# Fitting a helical minibinder to 6-carboxy-5,6,7,8-tetrahydropterin synthase

Histidines, asparagines and exposed backbone make this site on bacterial 6-carboxy-5,6,7,8-tetrahydropterin synthase a largely polar surface, bordered by a tryptophan and charges of both signs. A binder must cover it closely while compensating for the hydrogen bonds to water that it displaces.

Target sequence: MTQPLVRVTRRLHFNAAHRLYRPEWSDSRNAEVFGPCANPNWHGHNYEIDVTVEGPVHPETGYVMDLGHLKDLVNSSVIDDVDHRNLNLEVPWLEGLNPTTENFVVAIWKRIEPGMPEGVRLSRIVLWETPRNYVEYEGPPSPRTPSPRSPSPSAPEAEGS

Starting binder, 63 residues long: QTIEEYYELLEEIKEAIPVIMEELFNALEAGNKKEYKKLEKEDKKLRKEEKKVDKEIDKYDGR

In silico complex, binder last:
Amino acid sequence: MTQPLVRVTRRLHFNAAHRLYRPEWSDSRNAEVFGPCANPNWHGHNYEIDVTVEGPVHPETGYVMDLGHLKDLVNSSVIDDVDHRNLNLEVPWLEGLNPTTENFVVAIWKRIEPGMPEGVRLSRIVLWETPRNYVEYEGPPSPRTPSPRSPSPSAPEAEGS
Amino acid sequence: QTIEEYYELLEEIKEAIPVIMEELFNALEAGNKKEYKKLEKEDKKLRKEEKKVDKEIDKYDGR
């Protein structure tokens, strides 16, 4: 019998500075692609992050995961490294990445996912760069066996499966 | 201090931090050591206050 799965979310925040540009591009190309974010001055953002985990409800505690533990994991694996930091200059696990919100959330996933307790999976991260701009990431694609093709009326005479 | 006052205070602190961070790194890049040092102290004070307020809020909202 399959246990019901429940998702639980903890919201946290941190503040960081960045500049969005490719150093190998011309200034005009950077300005065309990134606009004001490529401005040579550093830009600070107040990030909000939702971290969602999924797992069975523990029969004795009624928890999927302790939210305080989730907070501690996110702090130790991510926020302690990025809070009050320059994302371009001071975060080793962002080295070589243009710290767009998209690249940032993927890197954050890789930092958090290894710390999941047995039976709990990282399900989703939502990262707001501003109150209006956010990205969502649900992890790398799952390997999939292709769904059976819709039956073709002529295919049944084929000798092979 | 009420929980609502803590949330308001946290939002005020959060709005100030990105501005300080911008000024801090721009001062560093410009070689303005005096301004950088001043901003670094302000940043550390805000960070301490932020953590304190977050802890107070967690007493009411955490599980």

All structures and effects on binding described here come from computation, and none from experiment. Each candidate carries one swap in the binder and is compared with the parent sequence, the best design up to that point.

## Helix 1 against the target's strands

Q: Binder E22 lies against target H43 and G44 and hydrogen-bonds to the G44 backbone. What does E22L do?

A: It is predicted to weaken binding and is dropped. The candidate cannot be placed reliably on the target. Leucine's side chain makes no hydrogen bonds, so it probably leaves that backbone without a partner.

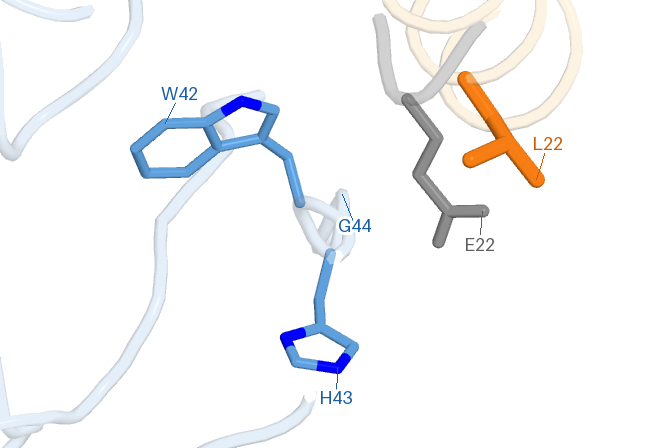
Binder swap E22L near target W42, H43 and G44, with the old side chain gray, the new one orange and target residues blue. In every panel, a dashed line is a polar contact in that particular model; the text goes by what most predictions agree on, which may be fewer bonds.

Q: Binder K14 touches target H13 and N46 and forms a salt bridge with E48. How does K14R compare?

A: Predicted affinity is higher, and R14 enters the parent sequence. Arginine packs against and hydrogen-bonds to H13, with a backbone hydrogen bond to N46. The salt bridge disappears, as does binder N26's packing against target W42. The new hydrogen bonding, helped by arginine's broad guanidinium group, seems to outweigh these losses.

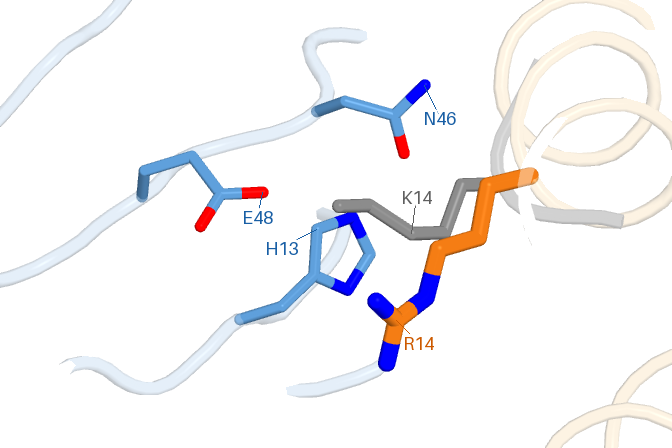
Binder swap K14R with target H13, N46 and E48.

Q: Binder E15 only grazes target N46. Does reversing its charge with E15K matter?

A: The swap is predicted to be neutral, so E15 stays. Lysine just brushes target N46 and G160, suggesting that the position is too peripheral for its charge to count.

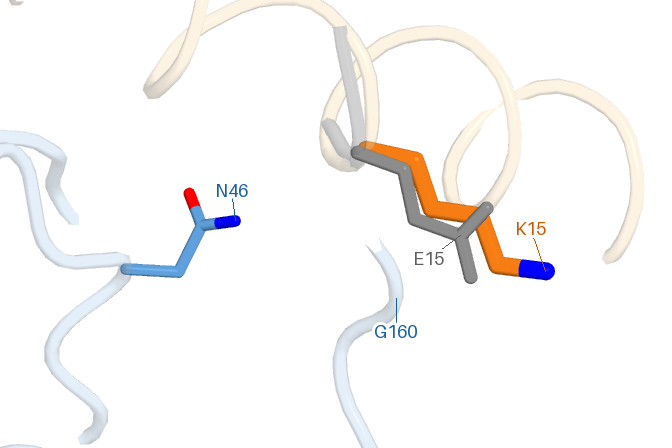
Binder swap E15K with target N46 and G160.

## The target's loops and the binder's tail

Q: Binder F25 nestles among target A17, W42, R85, N86 and E90. What follows from F25I?

A: The modelled interaction gets weaker, and the swap is discarded. No dependable pose emerges. Isoleucine is hydrophobic too, but probably lacks the reach and flat face needed to span these residues.

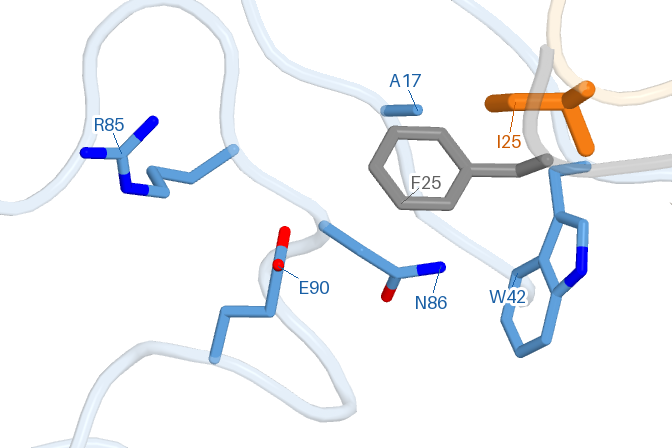
Binder swap F25I with target A17, W42, R85, N86 and E90.

Q: In the parent sequence, the binder's terminal R63 hardly meets target L67. What is the effect of R63L?

A: The candidate ranks about the same and is not kept. Leucine skims target R10, L67 and G68, apparently burying too little surface to matter.

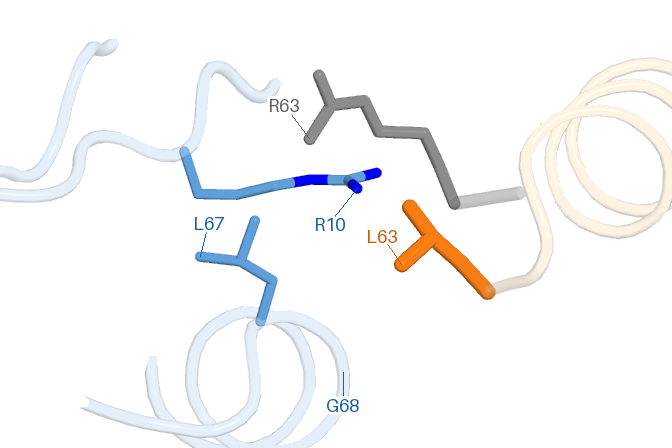
Binder swap R63L with target R10, L67 and G68.

Q: The binder's F25 ring has polar neighbours in target R85, N86 and E90, besides A17 and W42. How does F25T fare?

A: It is predicted to be deleterious, so F25 remains. Again the binder's position is uncertain. Both a polar and a nonpolar branched replacement fall short, which points to the ring's size and shape as the useful features.

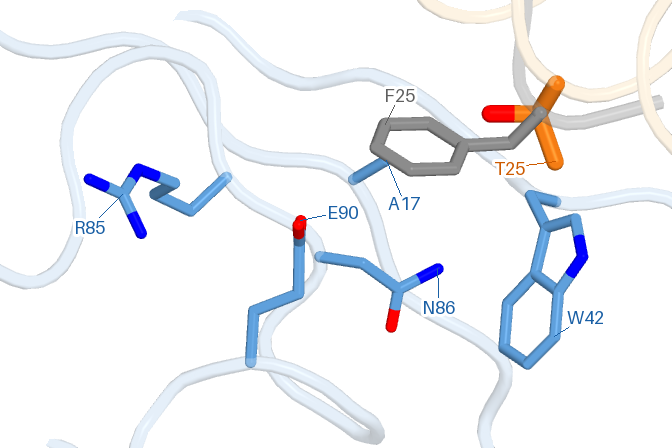
Binder swap F25T with target A17, W42, R85, N86 and E90.

## The middle of helix 1

Q: Binder P18 rests on target G44 and N46. What happens with P18I?

A: Predicted affinity is essentially unchanged, and proline stays. Isoleucine keeps these contacts and adds target H45. Binder M21 gains target N15 and binder R47 pairs with target D83, but binder I17 loses N15 and H84, and M21 loses R85. The gains and losses may cancel.

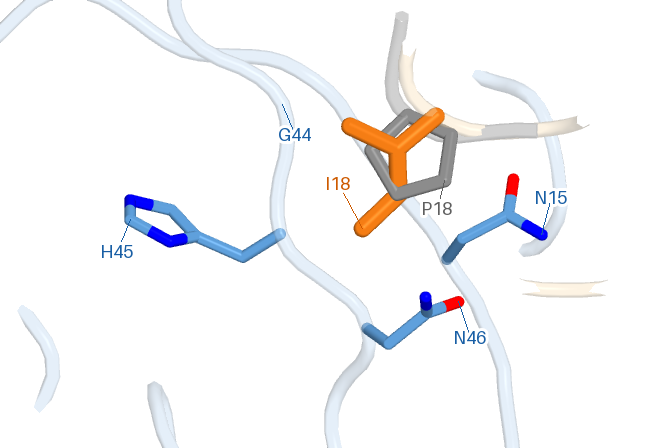
Binder swap P18I with target N15, G44, H45 and N46.

Q: Binder M21 sits against target A16, H84 and R85. What comes of M21F?

A: The modelled interaction is about as strong as before, so the swap is set aside. The ring adds target A17, and binder R47 forms a salt bridge with target D83. However, binder F25 loses A17 and R85, and binder I17 loses H84. The larger side chain seems mostly to take over its neighbours' contacts.

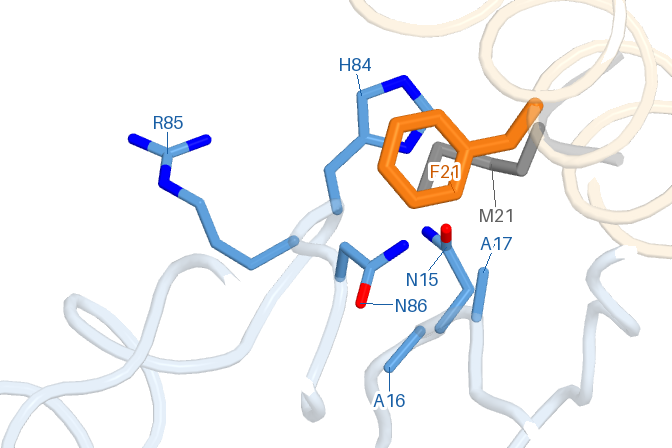
Binder swap M21F with target N15, A16, A17, H84, R85 and N86.

Q: How does M21I behave at the same spot, where methionine meets target A16, H84 and R85?

A: It is predicted to be neutral and is not adopted. Isoleucine touches target A17 and H84. Binder P18 gains target H45, and binder E22 and N26 pack against W42, while binder E50 loses its hydrogen bond to H13. This looks like another even trade.

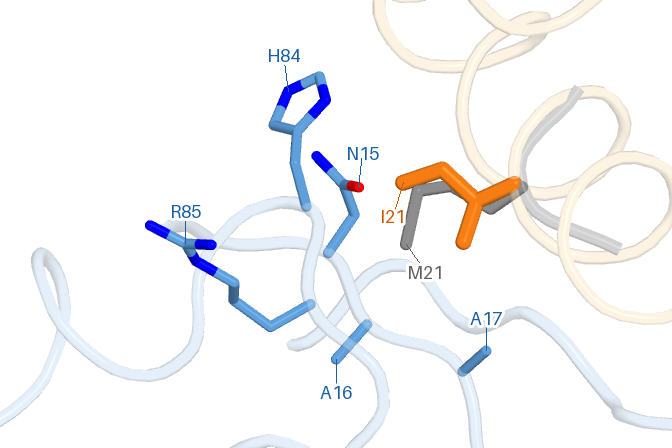
Binder swap M21I with target N15, A16, A17, H84 and R85.

## Along helix 1, from target W42 to H84

Q: Binder E29 hydrogen-bonds to target W42. What does E29K bring?

A: The candidate ranks worse and is left behind. Its binding arrangement is unresolved. Lysine cannot accept a hydrogen bond from the indole, and its long, positive side chain may offer no useful packing in exchange.

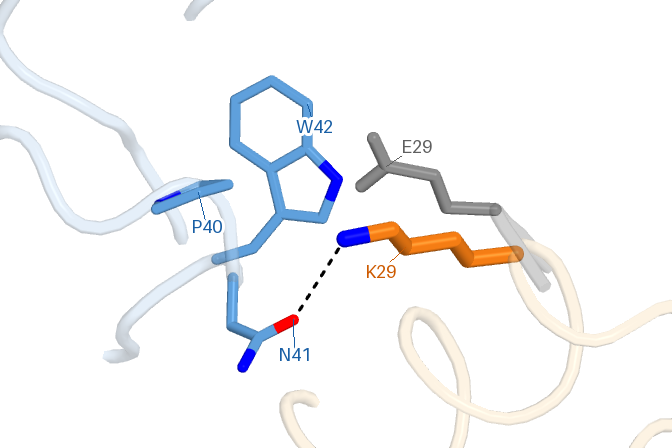
Binder swap E29K with target P40, N41 and W42.

Q: Binder R14 packs against target H13 and has hydrogen bonds with H13 and N46. What is the result of R14M?

A: Predicted affinity is lower, so arginine is retained. The model finds no convincing placement. Methionine offers a long side chain without a hydrogen-bond donor, suggesting that the polar tip matters here.

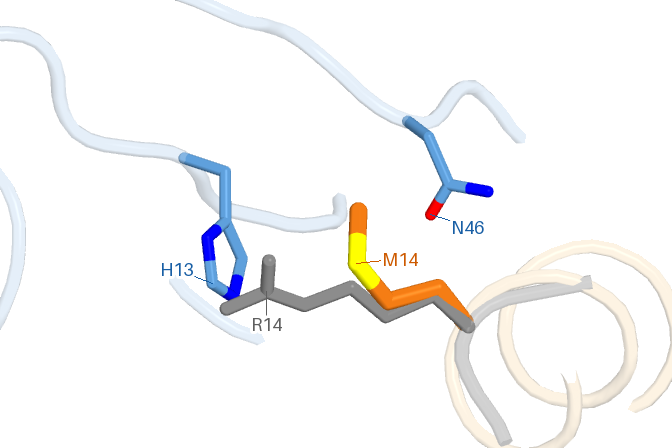
Binder swap R14M with target H13 and N46.

Q: Binder P18 contacts target G44 and N46. How does the complex respond to P18F?

A: The modelled interaction gets far weaker, and P18 stays. No trustworthy pose is found. Since isoleucine is tolerated, losing proline is unlikely to be the cause. More plausibly, the ring is too bulky this close to the target's strand.

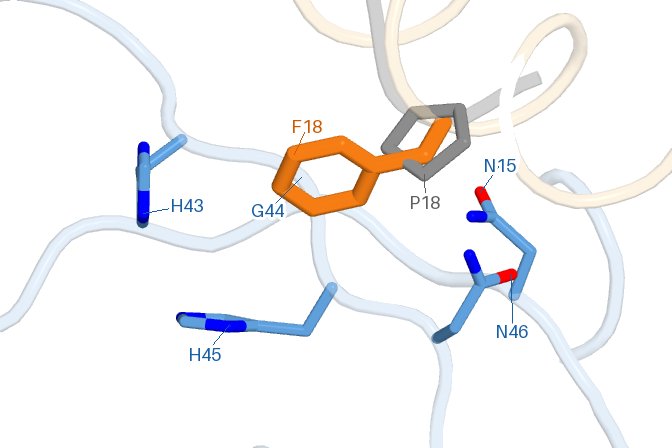
Binder swap P18F, laid onto the parent sequence's pose, with target N15, H43, G44, H45 and N46.

Q: Binder M21 packs against target A16, H84 and R85. Where does M21L rank?

A: It ranks better, and L21 joins the parent sequence. Leucine keeps A16 and H84 and exchanges R85 for N15. Binder P18 gains target H45, and binder N26 regains its packing against W42. Because phenylalanine and isoleucine bring no predicted gain, shape probably matters more than hydrophobicity alone: leucine fits without costing its neighbours contacts.

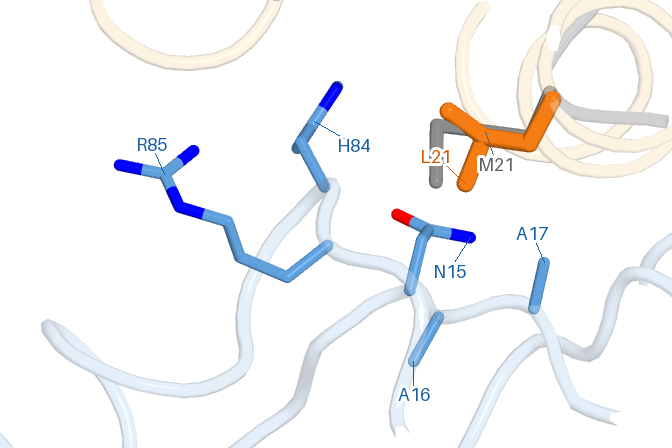
Binder swap M21L with target N15, A16, A17, H84 and R85.

## Around the central patch

Q: Binder Y7, early in helix 1, has no persistent contact with the target. Does Y7K make a difference?

A: It is predicted to strengthen binding and is carried forward. Lysine makes no lasting contact either, so the contacts do not explain the result.

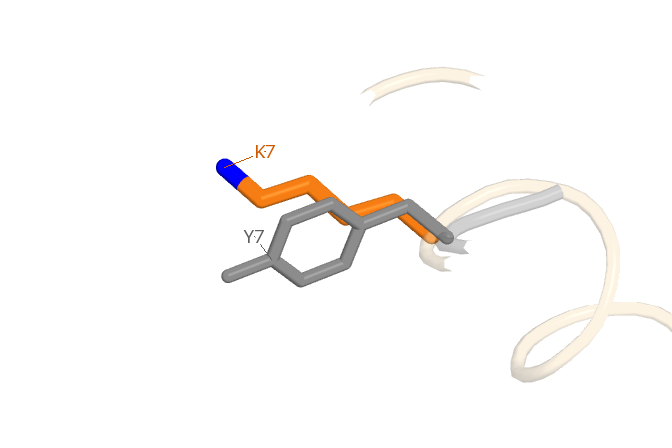
Binder swap Y7K, with no target residue close enough to be drawn.

Q: On helix 2, binder R47 leans on target H84 and lies near the positive R85. What changes with R47K?

A: The modelled interaction gets stronger, and the parent sequence takes K47. Lysine still packs against H84, but the close approach to R85 is gone. Reduced repulsion is a likely reason, even though the swap preserves the charge.

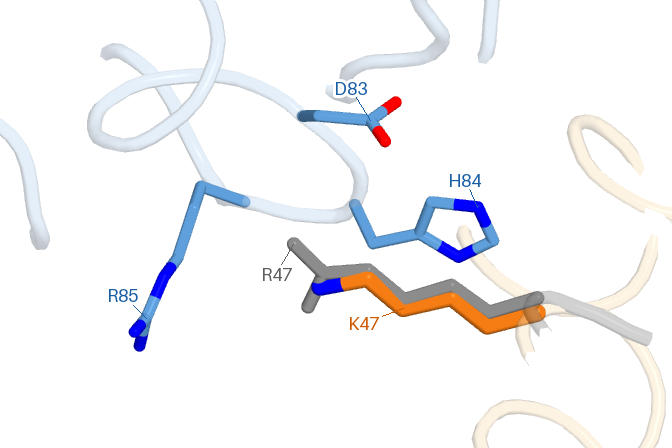
Binder swap R47K with target D83, H84 and R85.

Q: Binder E29 still has its hydrogen bond to target W42. What does E29T do?

A: It is predicted to be beneficial and is kept. Threonine packs against W42, and binder F25 gains a backbone hydrogen bond to that tryptophan. Glutamate is therefore dispensable. Taken with E29K, this suggests that a compact side chain lets the helix settle against W42 in a way that lysine does not.

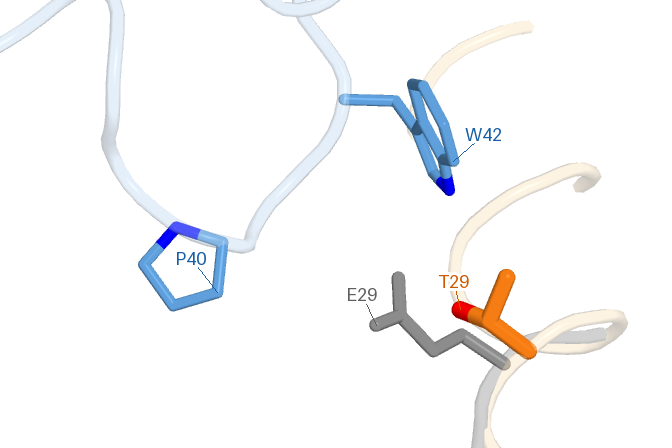
Binder swap E29T with target P40 and W42.

Q: Binder I17 touches target N15 and H84. What is the outcome of I17V?

A: Predicted affinity holds about level, and I17 remains. Valine reaches the same residues, so isoleucine's extra carbon appears to add little.

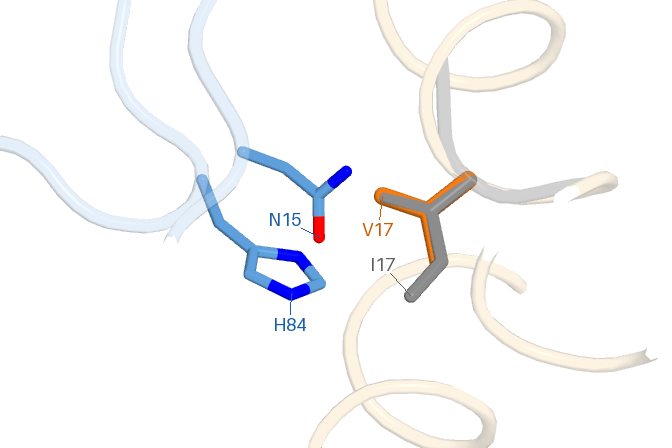
Binder swap I17V with target N15 and H84.

## The whole interface

The best design combines Y7K+K14R+M21L+E29T+R47K. It ranks far better than the start, and its interface is predicted with confidence.

Final binder: QTIEEYKELLEEIREAIPVILEELFNALTAGNKKEYKKLEKEDKKLKKEEKKVDKEIDKYDGR

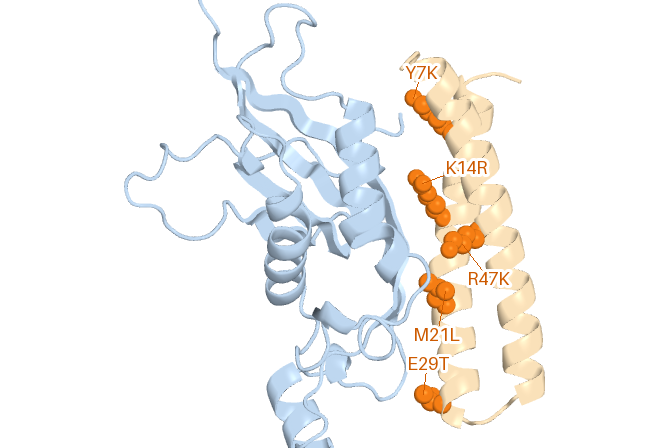
The final complex, with the target pale blue, the binder pale orange and side chains that differ from the start as orange spheres.

The predictions favor a hydrophobic stripe on binder helix 1, framed by hydrogen bonds. The stripe needs the F25 ring between target W42 and the R85 loop, leucine at 21 against N15, A16 and H84, isoleucine or valine at 17, and proline or isoleucine at 18. Around it, the preferred binder residues are arginine at 14 for target H13 and N46, glutamate at 22 for the G44 backbone, and compact threonine at 29 for W42.

On helix 2, lysine at 47 is favored beside target H84. Binder D43 and E50 hydrogen-bond to H84, and D58 pairs with target K71, though these positions are untested, as is binder N26 at the W42 backbone. Lysine at 7 is favored for unclear reasons, while the swaps at 15 and 63 matter little.

The predictions argue against a bulky ring at binder position 18, smaller branched residues at 25, nonpolar replacements at 14 or 22, lysine at 29, and a positive group pressed close to target R85.